Mutational Analysis of a Nanobody Designed Against ExoI

The target was the succinoglycan biosynthesis protein ExoI from Rhodobacterales, possibly a single domain of it: MKRILTAASFILATTALAGGTYVRDADTIVVDGTPVRLNGVDAPELGTRSGRNAKRWMVNYLRGKTVTCDLNGERTYDRWVGVCYADGQDVGAAVIAAGHALDCPRYSGGRYRKLETAAAKSRLKRAGYCR

The starting binder was a nanobody (VHH) of 121 residues: QVQLQESGGGLVQAGGSLRLSCTYSGQTSSILAMGWFRQAPGKERETVATIILYSDRTQYADAVKGRFTISRDNAKDTVYLEMNSLKPEDTAVYYCASSRVTSDGRLQWNWGQGTQVTVSS

Backbone model:
């Protein structure tokens, strides 16, 4: 059973002044207080310039958008694994298409491979656990 | 850039059916979603249906749910809008559109030329 998490930077339907979307890094976002690891997305580590750029991109991309996530029931430490949508657009697809992350085929089955940019493939190193 | 070519518009009686087609070409690896939008005379352009190319997840305007179906054929780089149980209020110019995201995080839509659908009573 998939769970849908809704975060709205504009709407406080259940709790006044509660919640919102927060970016931990380019493959982890916090939606309505729940940390979600974007399934199949391999973003550079935050301690690198590429990782900081990717985080900045994600902050800009999500600003002003309603975010919902389909969780697949898996956890990794404090995060739930899922696919998130910002105003109906796949967030993982967007960050990869923008050149800020690579597909993680071990977990995506290759779902985002066609979105990888040539520049990102030459600049970024795919994490070992994605192989 | 993405090139879009719509076809399939025309005149149809109320209660009838029509299928719109949109072939996309060019830098198609950058497309996140495809969609159909419509604009009736004197009205703002509105979303009709969208499809996310990586998951086939679809969304529909309330006015068309249960009557219209968006689908795609990856082999032909084509998106379809099957329109059933057509009503006179469905009369509009229908636009195919493709979405992309910029490197600075903006969502952009690229529009086709549009195809006229006229539903007579």

The target site combined helices (including Trp57, Tyr61, Ala93, Ala94 and Tyr112), strands (Thr68, Asp70 and Tyr85) and loops (Lys65 and Asp87 to Asp90). Both chains are numbered sequentially, without an antibody numbering scheme. Nothing was tested experimentally, so all structures and effects on binding are predictions. Each candidate was made by mutating the template, the best nanobody up to that point, and was compared with it.

1. The first candidate was Ile31Gln + Leu107Phe, in CDR1 and CDR3. The starting nanobody had no reliable pose, so neither original residue had known partners. The predicted effect was negative. The pose remained uncertain, leaving no structural explanation, and the template was kept.

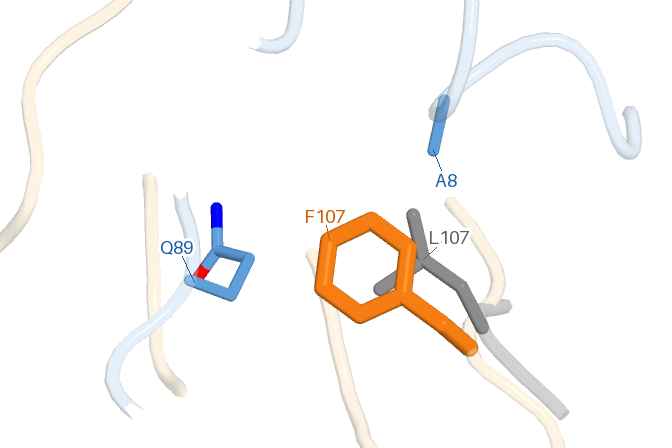
Leu107Phe near target Ala8 and Gln89, with the old side chain in gray, the new one in orange and target residues in blue. Only one of the repeated predictions is pictured each time, with dashes for its possible hydrogen bonds; the text goes by what most predictions agree on, which may be fewer bonds.

2. Ser55Tyr + Asp104Asn added an aromatic ring to CDR2 and removed a charge from CDR3, again at positions without assignable contacts. The pair was computed to be unfavorable and was dropped. No dependable interface emerged to show why.

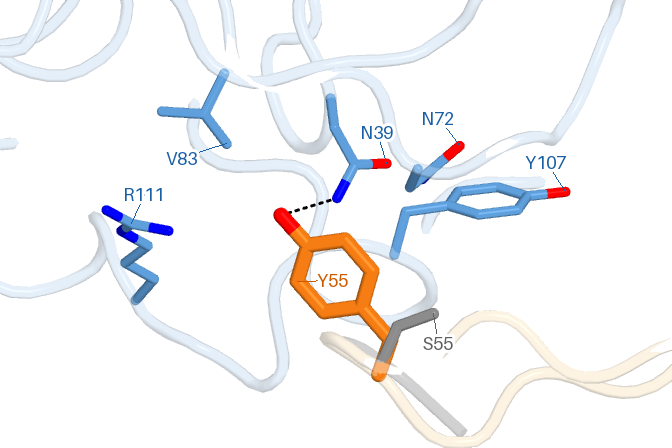
Ser55Tyr with target Asn39, Asn72, Val83, Tyr107 and Arg111.

3. Leu32Lys + Gly105Pro placed a charge in CDR1 and stiffened the CDR3 backbone, where contacts were likewise unknown. This gave a predicted loss. The model still could not place the nanobody, and the starting design remained the template.

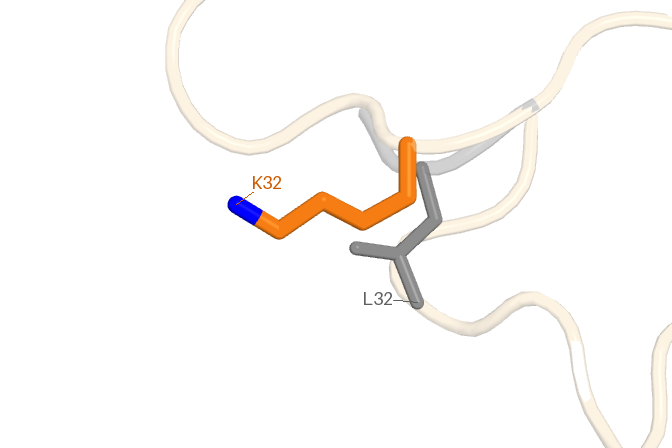
Leu32Lys, with no target residue close enough to draw.

4. Ile52Ser exchanged a branched hydrophobic residue in CDR2, with no established partners, for a small polar one. A large gain was predicted, and this candidate became the template. The nanobody now adopted a defined pose, with Ser52 lightly touching target Gly88 and Asp90. Such modest contact suggests that the benefit came from removing bulk, which may have let CDR2 settle against this polar loop.

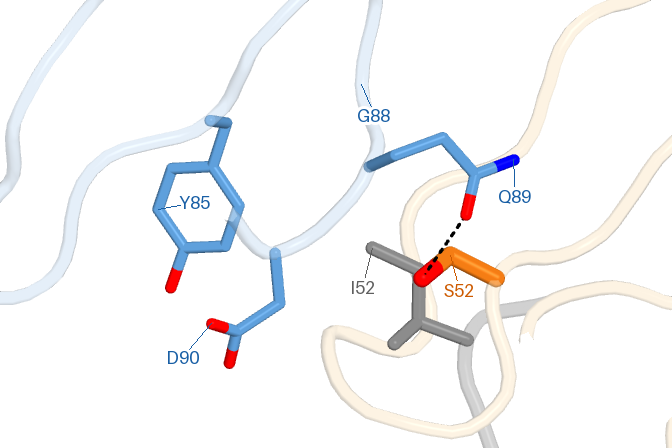
Ile52Ser with target Tyr85, Gly88, Gln89 and Asp90.

5. Arg57Lys + Leu107Gly altered CDR2 and CDR3. Binder Arg57 formed a hydrogen bond with target Thr68 and a salt bridge with Asp70, and lay against Tyr85; binder Leu107 grazed target Gln89. The pair was expected to reduce affinity greatly and was discarded. Lysine kept the salt bridge and ring contact but lost the hydrogen bond, while glycine only brushed target Lys65. Binder Gln59 gained a hydrogen bond to the backbone of target Gly88, but binder Ser55 no longer rested on target Tyr85. Arginine's branched guanidinium group may bridge partners that lysine cannot, although the loss of leucine could also have been responsible.

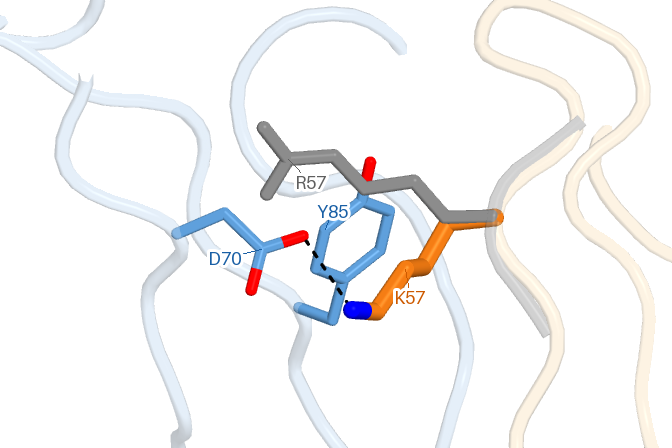
Arg57Lys with target Asp70 and Tyr85.

6. Next came Ser30Tyr + Val101Ser. In CDR1, Ser30 made marginal contact with target Leu115; in CDR3, Val101 sat against target Trp57, Tyr61, Ala94, Ala97 and Ala98. The predicted effect was strongly negative, and the template stood. The candidate had no reliable pose. Serine would poorly replace valine on such a nonpolar patch, but the accompanying tyrosine prevented a firm attribution.

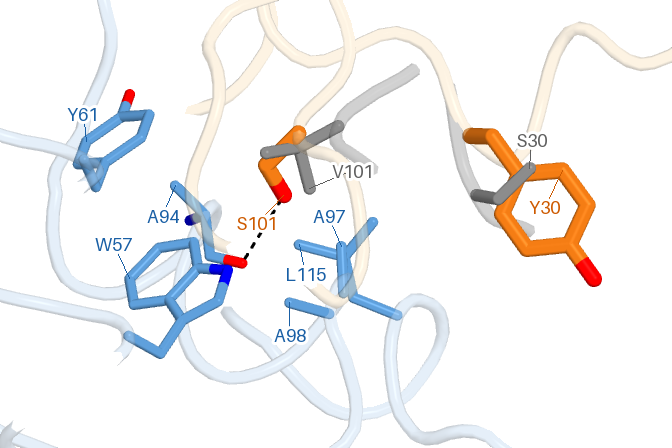
Val101Ser and Ser30Tyr with target Trp57, Tyr61, Ala94, Ala97, Ala98 and Leu115.

7. Gly105Asp changed a CDR3 residue that skimmed target Trp57 and Tyr61. The mutation was computed to be highly unfavorable and was not retained. The pose again became uncertain. The loop may need glycine's small size or backbone freedom here, and a carboxylate would be a poor neighbor for the aromatic faces.

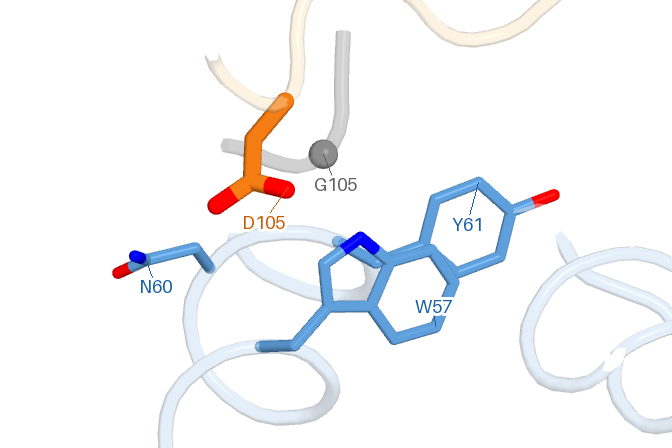
Gly105Asp with target Trp57, Asn60 and Tyr61.

8. Gln108Leu made a CDR3 position hydrophobic where the glutamine had no persistent target contact. It was expected to enhance affinity and entered the template. Leucine made no lasting contact either, although binder Tyr54 now reached target Arg111. The effect was presumably indirect, and the contacts did not establish its cause.

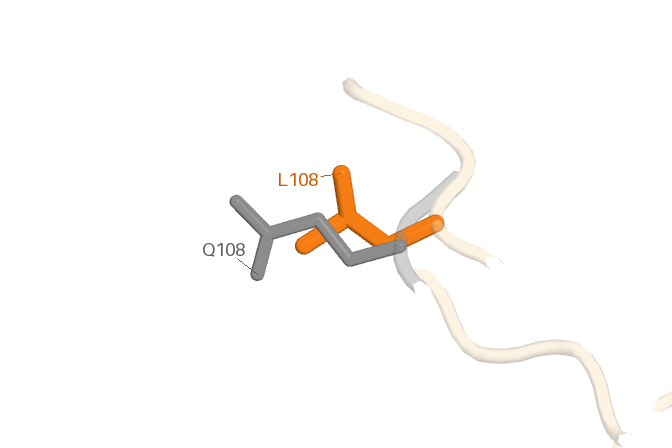
Gln108Leu, with no target residue close enough to draw.

9. Arg57Ser shortened the CDR2 side chain that engaged target Thr68, Asp70 and Tyr85. A large predicted loss followed, so arginine stayed. Serine still touched target Tyr85 but formed neither the hydrogen bond nor the salt bridge. This single mutation isolated the position's importance and, with the lysine result, suggested a need for arginine's combination of reach, charge and hydrogen bonding.

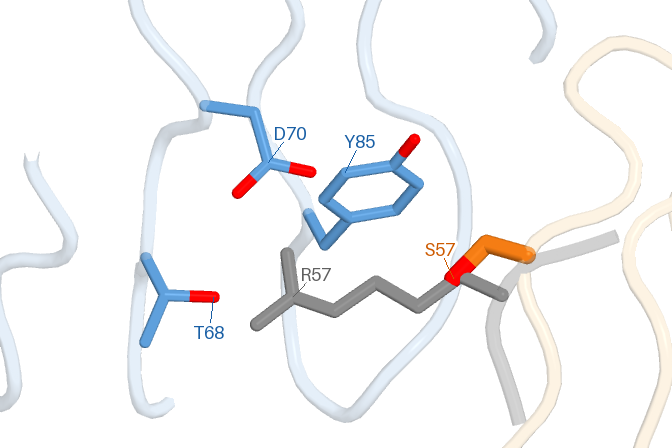
Arg57Ser with target Thr68, Asp70 and Tyr85.

10. Ala33Gly removed a methyl group from CDR1, where the alanine just touched target Gln89. The predicted effect was positive, and the template was updated. The Gly33 backbone formed a hydrogen bond with target Gln89. Elsewhere, binder Gln59 bonded to the backbone of target Gly88, binder Leu107 met target Lys65, and binder Trp109 met target Gln89. Removing the methyl group probably let the target loop approach more closely.

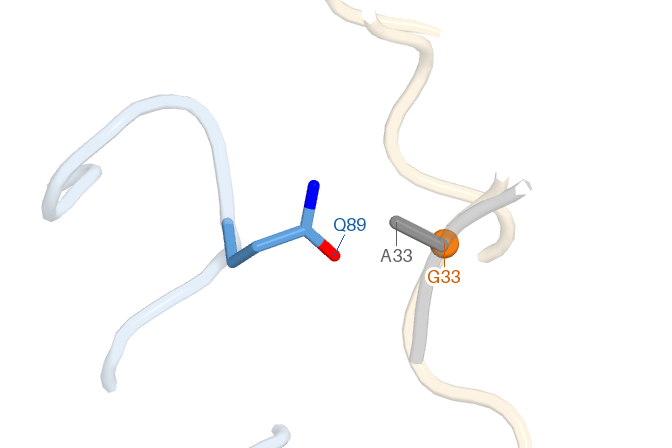
Ala33Gly with target Gln89.

11. Ser30Ile + Leu53Phe enlarged residues in CDR1 and CDR2, neither of which had a consistent target partner in this template. The combination was computed to be favorable, and both mutations were carried forward. Neither new side chain made stable contact, and binder Tyr54 lost its contact with target Arg111. The interface therefore did not explain the gain, nor could either mutation be credited alone.

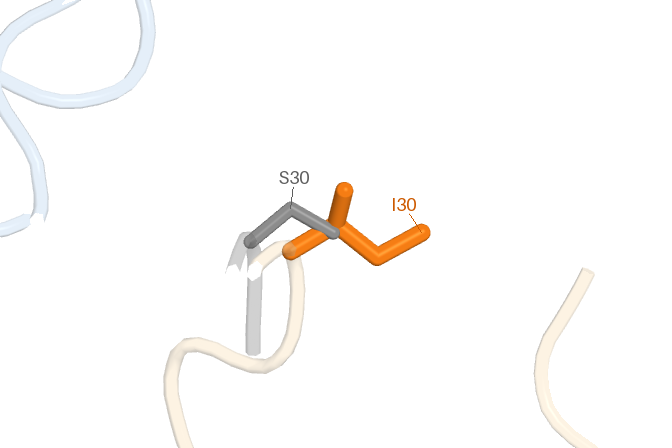
Ser30Ile, with no target residue close enough to draw.

12. Ser52Arg + Tyr54Leu lay entirely in CDR2. Ser52 lightly contacted target Tyr85, Gly88, Gln89 and Asp90, while Tyr54 rested on target Ala93, Tyr112 and Leu115. The pair was expected to reduce affinity sharply and was set aside. No dependable pose remained. Arginine may have crowded position 52, as isoleucine apparently had, but loss of the aromatic ring could also have contributed.

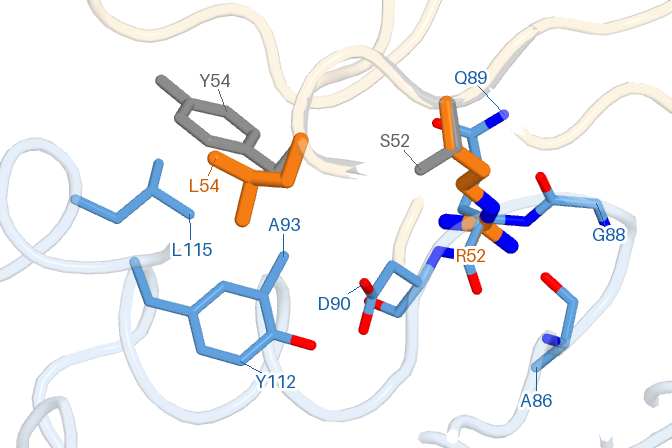
Tyr54Leu and Ser52Arg with target Gly88, Gln89, Asp90, Ala93, Tyr112 and Leu115.

13. Tyr54Arg, on its own, replaced the CDR2 ring lying on target Ala93, Tyr112 and Leu115. The result was a predicted loss, and tyrosine was kept. Arginine contacted target Arg111, Tyr112 and Leu115 but no longer Ala93, and binder Ser52 replaced Ser55 against target Tyr85. A flat ring probably covers this largely nonpolar surface better, and proximity to target Arg111 may have added charge repulsion.

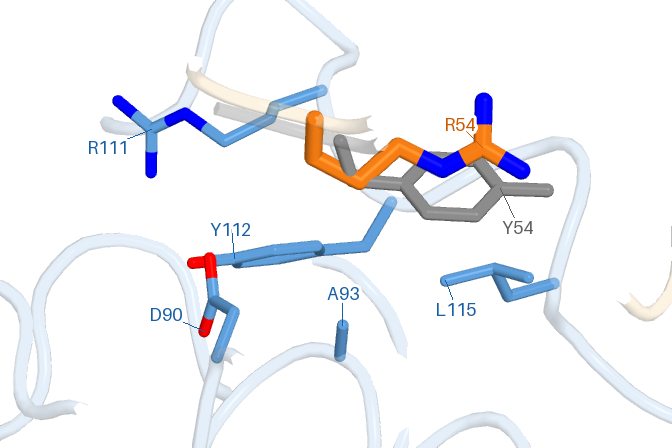
Tyr54Arg with target Asp90, Ala93, Arg111, Tyr112 and Leu115.

14. Trp109Thr put a small polar residue in place of the CDR3 indole that lay against target Gln89. Its predicted effect was markedly negative, leaving the template unchanged. Threonine had no persistent partner. Binder Gln59 lost its hydrogen bond to target Gly88, and binder Leu107 lost its packing against target Gln89, suggesting that the indole helped seat this whole loop.

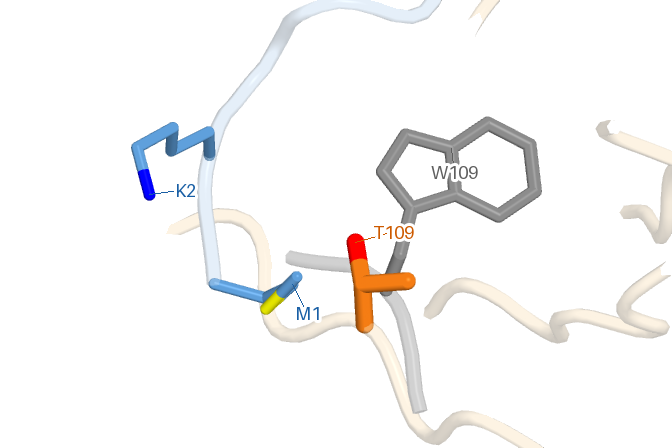
Trp109Thr with target Met1 and Lys2, the template being superimposed on the candidate's pose.

15. Trp109Ala substituted a methyl group for the same indole beside target Gln89. It was computed to be very unfavorable and was rejected. Alanine made no lasting contact, and binder Ser99 no longer packed against target Gln89. Since small polar and nonpolar replacements both fared badly, tryptophan's broad surface was probably what mattered.

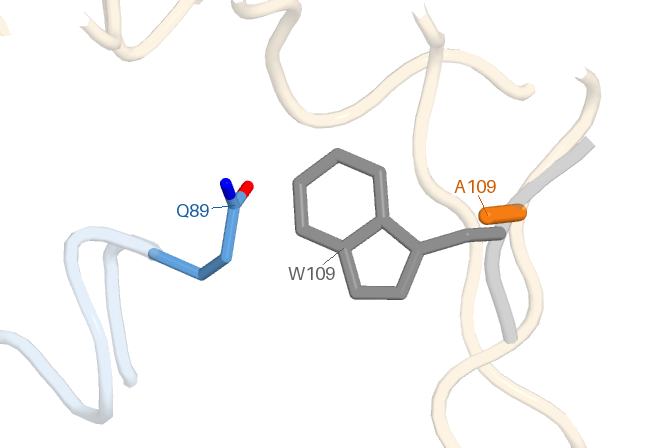
Trp109Ala with target Gln89.

The best design was candidate 11, carrying Ser30Ile + Ala33Gly + Ile52Ser + Leu53Phe + Gln108Leu. It had a confidently modeled interface and a large predicted gain over the start.

Its sequence was: QVQLQESGGGLVQAGGSLRLSCTYSGQTSIILGMGWFRQAPGKERETVATISFYSDRTQYADAVKGRFTISRDNAKDTVYLEMNSLKPEDTAVYYCASSRVTSDGRLLWNWGQGTQVTVSS

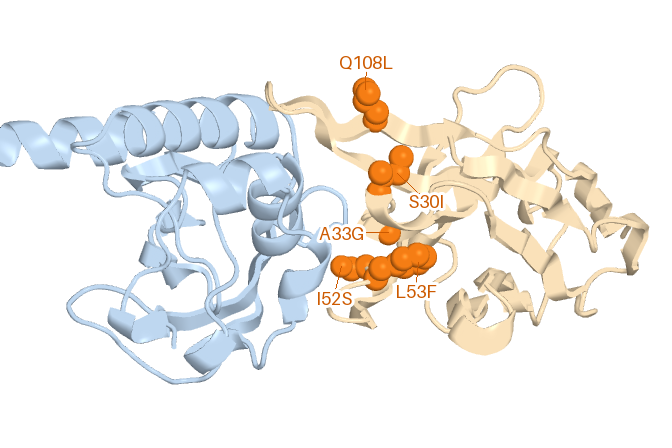
The final complex, with the target in pale blue, the binder in pale orange and side chains that differ from the start as orange spheres.

Against this target, the predictions favored a close fit around the Gly88 to Asp90 loop. This meant small binder residues, Gly33 and Ser52, together with the large ring of Trp109. Binder Ser99 and Leu107 also met target Gln89, while binder Gln59 hydrogen bonded to the backbone of target Gly88. On the strands, binder Arg57 was preferred for spanning target Thr68, Asp70 and Tyr85, and binder Ser55 hydrogen bonded to target Tyr85 and Asp90.

On the helices, the predictions favored nonpolar cover: aromatic binder Tyr54 over target Ala93, Tyr112 and Leu115, with aliphatic binder Leu32 and Val101 on the alanine-rich face, although these last two were never varied alone. The backbone of binder residues 102, 103 and 104 bonded to target Trp57, His100 and Asn60, respectively, with glycine preferred at 105. The changes to avoid, by these predictions, were added bulk at binder positions 33 and 52, charge at 54 or 105, and shortening of Arg57 or Trp109.